Editing a minibinder against a bacterial Fido domain-containing protein

The starting design is a 64-residue minibinder that lays two helices against a mostly helical surface of its target, a bacterial Fido domain-containing protein. All structures and outcomes here are computed, not measured, and may not reflect real binding.

Target sequence: MMRYLTVEEVILIHEYVLQLYGGVPGIRSIALLESAVHRPVTSFGGSDLYLSVFDKSASLIHAIIKNHPFVDGNKRTAIVSGIVFLRMNKYKLVVSEKRLIKLALDIADSEISLDDLSEFLKSYSVFK

Starting binder sequence: MRRRFDPNESLNERLAEFFDEAAELLREAYMRFGRRLGMSPEEAERRFERAFRRLRRAFSALPD

Along the binder's first helix, Leu11 and Leu15 meet the target's Ile83, Val80 and Tyr16, while Leu26, Tyr30 and Phe33 cover its Glu15, Leu12 and Ile11. From the second helix, Arg47 and Arg54 form salt bridges with the target's Glu8 and Glu9, and the binder's Phe48, Leu55 and Phe59 rest on target Leu12, Ile13 and Val84. Each round edits the working design, meaning the best one so far, and is judged against it.

Round 1 tries Y30R and F48V, and our model suggests that they hinder recognition of the target. The binder's Tyr30 and Phe48 reach target Leu12 from different helices, with Tyr30 also touching target Glu8. The variant cannot be placed reliably, but a charged residue and a small one probably cover the leucine less well than two rings do. Both edits are dropped.

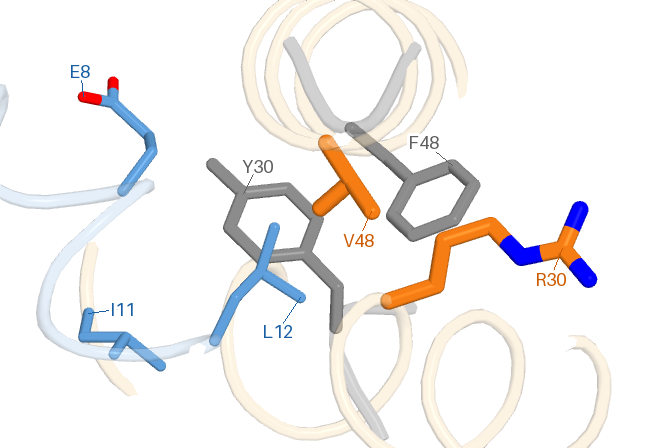
Y30R and F48V near target Glu8, Ile11 and Leu12, with old side chains in gray, new ones in orange and target residues in blue. These views use one predicted model apiece and draw its polar contacts as dashes; the text follows the consensus of the predictions, so the two can differ.

In round 2, introducing F18W and R50M decreases the binder's predicted affinity. Phe18, in the first helix, lies against the target's Tyr16 and Gln19, while the binder's Arg50 has no lasting partner. Tryptophan may be too bulky here, though the variant's position is too uncertain to tell. Neither edit is kept.

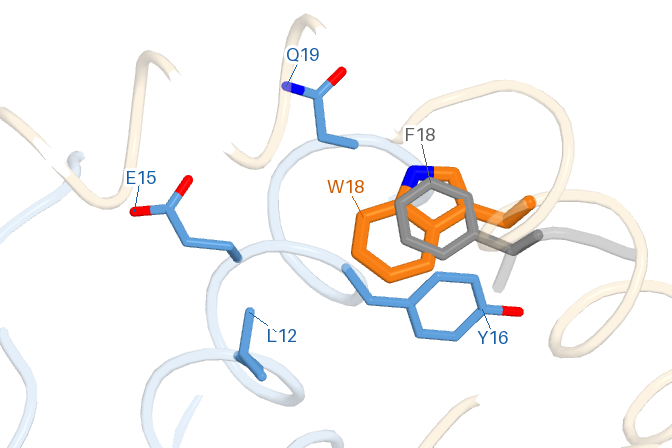
F18W beside target Leu12, Glu15, Tyr16 and Gln19.

Round 3 makes the edits R57W and F59K, and the modelled hold on the target is far looser. The first removes a positive charge near the target's Arg3, but the second puts one where the binder's Phe59 meets target Val84 and Arg87. No dependable pose emerges. A lysine between a hydrophobic residue and an arginine is a plausible cause, and the pair is discarded.

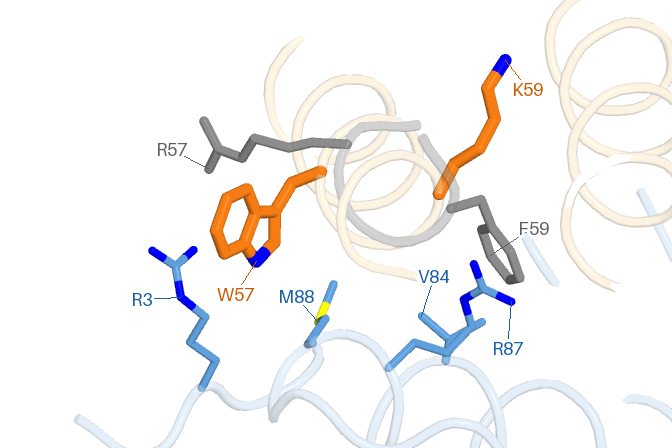
F59K and R57W, with the variant laid onto the earlier design's pose, near target Arg3, Val84, Arg87 and Met88.

Round 4 pairs F18I with R57M, which the model suggests hinders recognition. Isoleucine replaces the ring beside target Tyr16 and Gln19, and methionine removes the like charge near target Arg3. Any relief of repulsion seems insufficient, but without a trustworthy placement the two effects cannot be separated. The working design stays as it is.

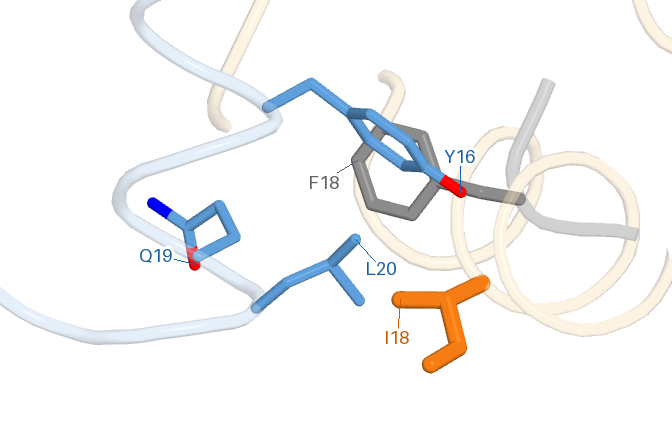
F18I beside target Tyr16, Gln19 and Leu20.

In round 5, introducing F5V and R14N greatly increases predicted affinity. Loop position 5 has no stable contact before or after. In the first helix, Arg14 gives up a hydrogen bond to target Tyr21 and a salt bridge with target Glu97, and Asn14 only grazes target Tyr16. However, the binder's Leu11 now reaches that glutamate, and its Phe19 and Ala22 settle against target Tyr16, while its Phe18 and Phe59 let go of target Gln19 and Arg87 respectively. The shorter side chain may let the helix seat better. Both edits carry forward.

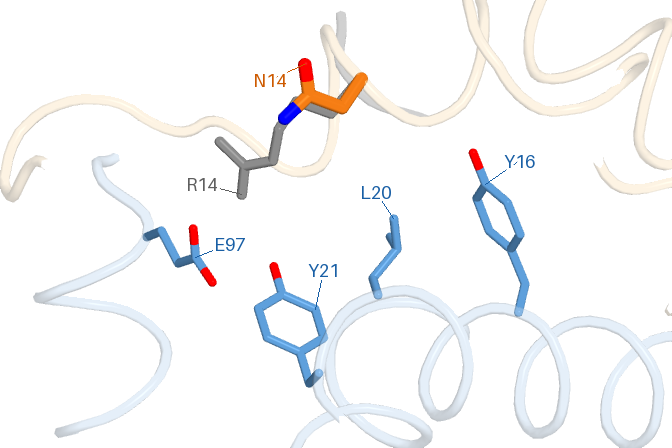
R14N among target Tyr16, Leu20, Tyr21 and Glu97.

Round 6 brings Y30F and L37Q, both in the first helix, and the computed hold is tighter. The binder's Phe30 keeps the tyrosine's contacts with target Glu8 and Leu12, so the hydroxyl appears dispensable. Its Gln37 loses the leucine's contact with target Ile30. These contacts do not explain the gain, but both edits join the working design.

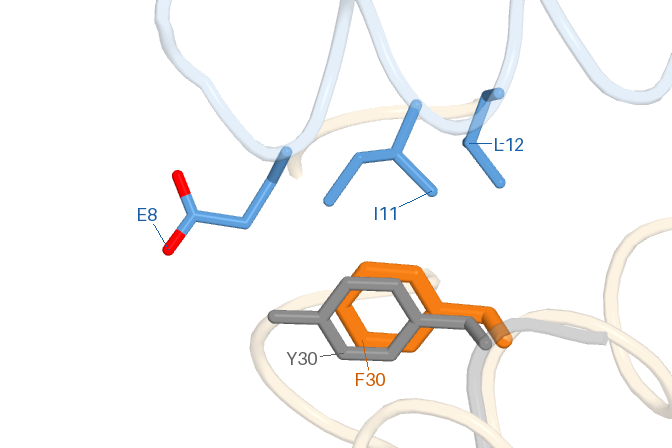
Y30F next to target Glu8, Ile11 and Leu12.

Round 7 tries F52I and A58M, and our model suggests that they severely hinder recognition. In the second helix, Phe52 only brushes target Leu12, and Ala58 makes a backbone hydrogen bond to target Arg87. The variant finds no convincing placement, perhaps because methionine crowds a spot where the helix runs close to the target. Both edits are dropped.

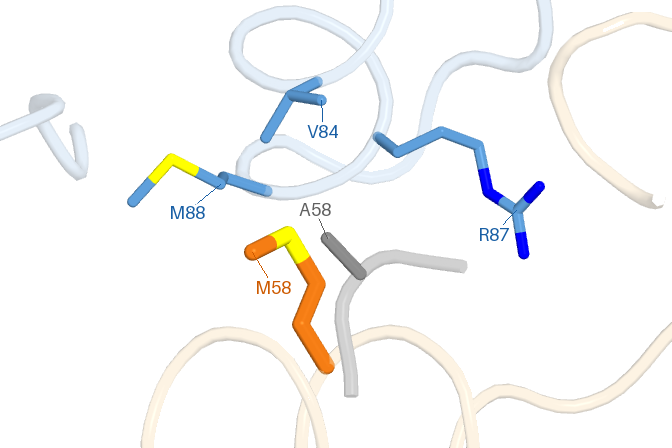
A58M near target Val84, Arg87 and Met88.

In round 8, introducing A22V and A58Q lowers the expected affinity. The binder's Val22 keeps target Tyr16 and adds Gln19. Its Gln58 trades the bond to target Arg87 for contact with Val84 and Met88 and a hydrogen bond to the Met88 backbone, while binder Arg54 loses touch with that methionine. The new contacts may not repay those they displace, and neither edit is kept.

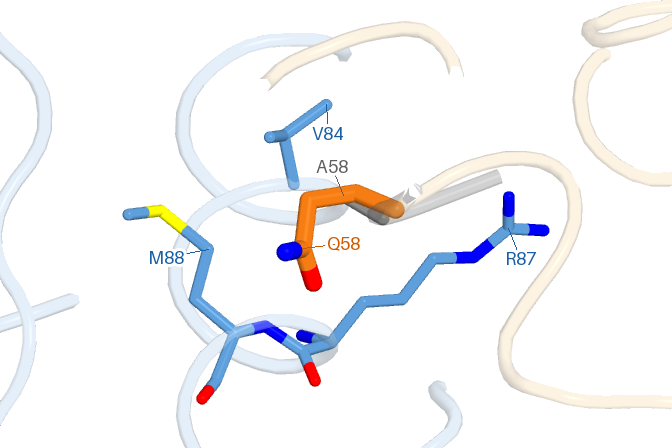
A58Q with target Val84, Arg87 and Met88.

Round 9 makes the edits L26Y and F48L, and the predicted hold is much looser. The binder's Leu26 sits against target Glu15 and Tyr16, and its Phe48 against target Leu12. The new arrangement is uncertain, so crowding by the tyrosine and thinner cover over target Leu12 are only possible explanations. The working design is unchanged.

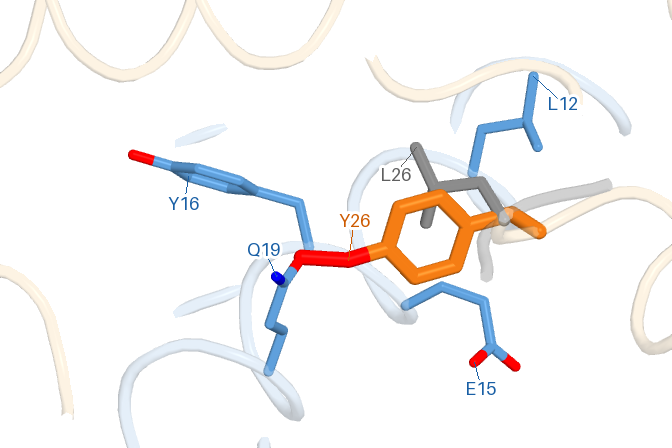
L26Y among target Leu12, Glu15, Tyr16 and Gln19.

Round 10 combines F19Y, L25H and L26A in the first helix, and the model suggests that they strongly hinder recognition. The binder's Phe19 lies against target Tyr16 and makes a backbone hydrogen bond to it, whereas Tyr19 bonds to the backbone of target Leu12 instead. Binder His25 keeps the contact with target Gln19, but the short Ala26 no longer reaches target Glu15 or Tyr16. The binder's Leu15 loses its hydrogen bond to that tyrosine and its Ala22 loses contact too, so a disrupted fit around target Tyr16 is a likely cause. All three edits are discarded.

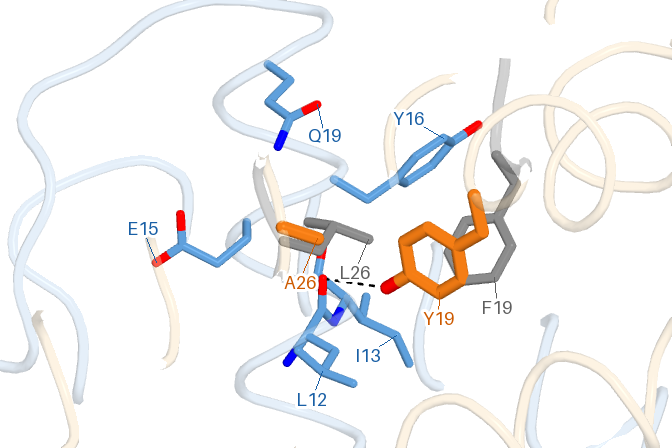
L26A and F19Y near target Leu12, Ile13, Glu15, Tyr16 and Gln19.

In round 11, introducing R54Q, A58G and A61Q into the second helix sharply decreases predicted affinity. The binder's Arg54 ties together the target's Glu9, Met88 and Tyr4 backbone, whereas the neutral Gln54 only hydrogen-bonds to target Arg3. Binder Gly58 loses the bond to target Arg87 and may weaken the helix, and Gln61 finds no steady partner. Contacts around target Tyr16 also fall away. The lost salt bridge probably contributes, and none of the edits is kept.

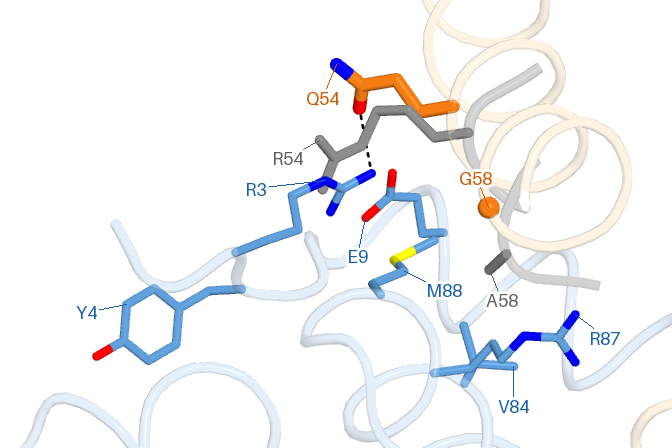
R54Q and A58G with target Arg3, Tyr4, Glu9, Val84, Arg87 and Met88.

Round 12 brings F18N and L25P, and the modelled hold is tighter. The binder's Asn18 stays against target Tyr16 and also reaches Leu20, while its Pro25 keeps the leucine's contact with target Gln19. A small polar residue may suit position 18 better than the tryptophan or isoleucine tried earlier. Proline usually strains a helix, yet seems tolerated here. Both edits carry forward, and neither can be credited alone.

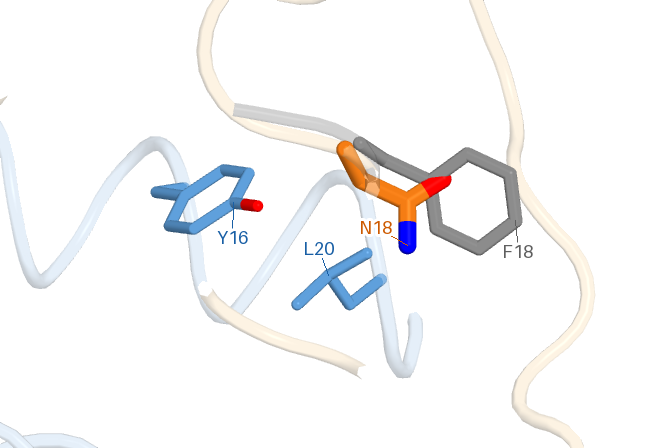
F18N beside target Tyr16 and Leu20.

Round 13 tries L62Y and D64Y at the binder's C-terminal end, and our model suggests that they have little effect on recognition. Binder Leu62 rests on target Arg87, whereas Tyr62 only skims target Lys128, and position 64 loses a faint contact with target Lys92. Neither ring appears to find a pocket, and the working design stays as it is.

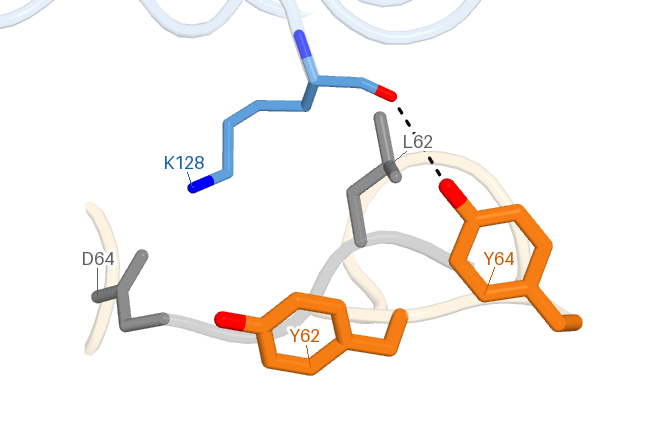
L62Y and D64Y near target Lys128, with the old binder laid onto the new pose.

In round 14, introducing V5F, A51K and D64Y leaves predicted affinity about the same. The binder's Val5 by now touches target Leu20 and Tyr21, which Phe5 does not, and its Tyr64 again has no partner. In the second helix, Lys51 lies against target Glu8 and Glu9 but loses Leu12. The charge looks well matched, yet no salt bridge appears. The edits are not adopted.

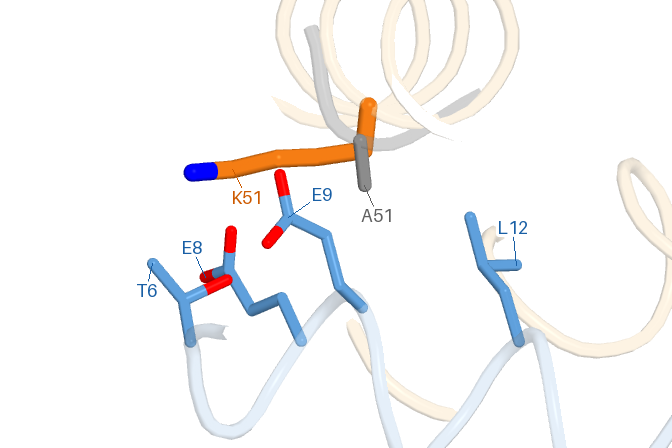
A51K near target Thr6, Glu8, Glu9 and Leu12.

Round 15 makes the edits L26F and F33M, and the computed hold is far looser. The binder's Phe26 adds target Leu12 to the leucine's contacts, but its Met33 reaches only Ile11 of the target's Ile11, Ile27 and Ile30 patch, which Phe33 spans. Binder Ala51 also leaves target Glu8 and Glu9. The uncovered patch, a rigid ring at position 26, or both could be responsible. The pair is dropped.

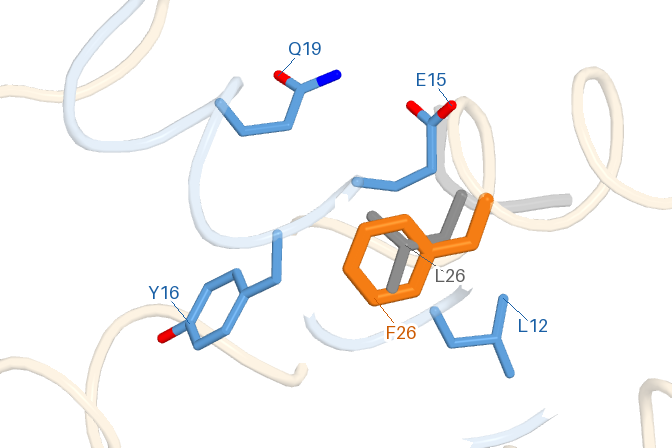
L26F among target Leu12, Glu15, Tyr16 and Gln19.

Round 16 combines L26M, M31F and P63A, and the model suggests that they enhance recognition. The binder's Met26 keeps target Glu15 and exchanges Tyr16 for Leu12, perhaps because a flexible chain adapts where a ring cannot. Position 31 has no regular contact either way, and position 63 still only brushes target Lys92. Elsewhere, the binder's Ala22 and Pro25 gain target Gln19 and Glu15, and its Arg36 bonds to the backbone of target Ile27, while its Val5, Leu15 and Ala51 give up some contact. All three edits are kept.

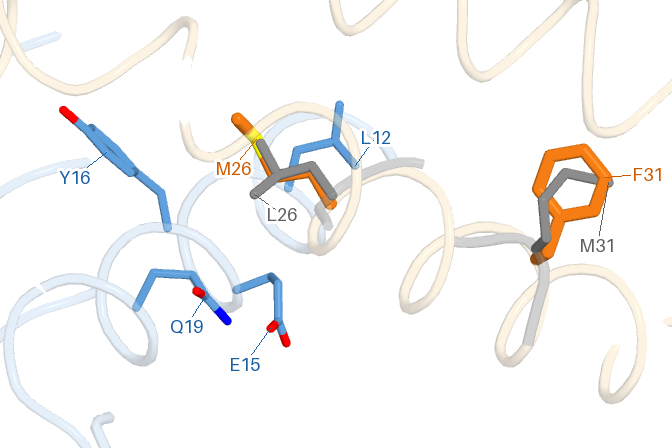
L26M and M31F, shown with target Leu12, Glu15, Tyr16 and Gln19.

The best design overall carries F5V, R14N, F18N, L25P, L26M, Y30F, M31F, L37Q and P63A. It is predicted to bind far better than the start, and its interface is modelled with confidence.

Final binder sequence: MRRRVDPNESLNENLAENFDEAAEPMREAFFRFGRRQGMSPEEAERRFERAFRRLRRAFSALAD

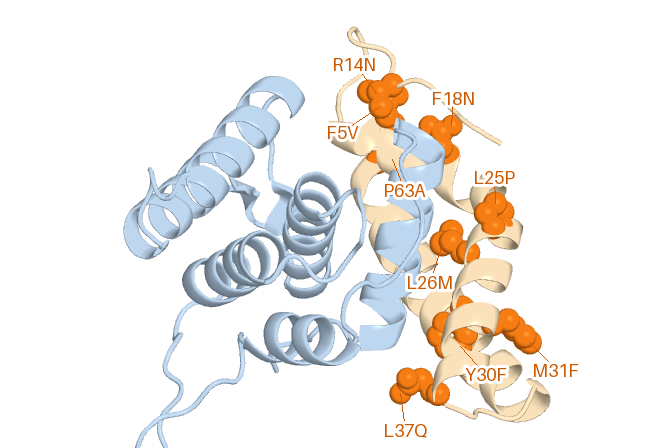
The whole final complex, with the target in pale blue, the binder in pale orange and side chains that differ from the start as orange spheres.

Against this target, the predictions favor hydrophobic cover over its Leu12, Ile13 and Tyr16, supplied by the binder's Phe19, Met26, Phe30, Phe48, Leu55 and Phe59, with Phe33 spanning the neighboring isoleucine patch. Around target Tyr16 they favor compact binder residues, namely Asn14, Asn18 and Ala22. The target's Glu8, Glu9 and Glu15 are met by the binder's Arg47, Arg54 and Arg32 respectively.

Since the edits come in groups, advice on any single position is an inference. The predictions favor keeping alanine at binder position 58 and a flexible nonpolar chain at 26, avoiding both rings and alanine there. They also weigh against placing a positive charge at 30 or 59, shrinking Phe48, or replacing Phe19, Phe33 or Arg54.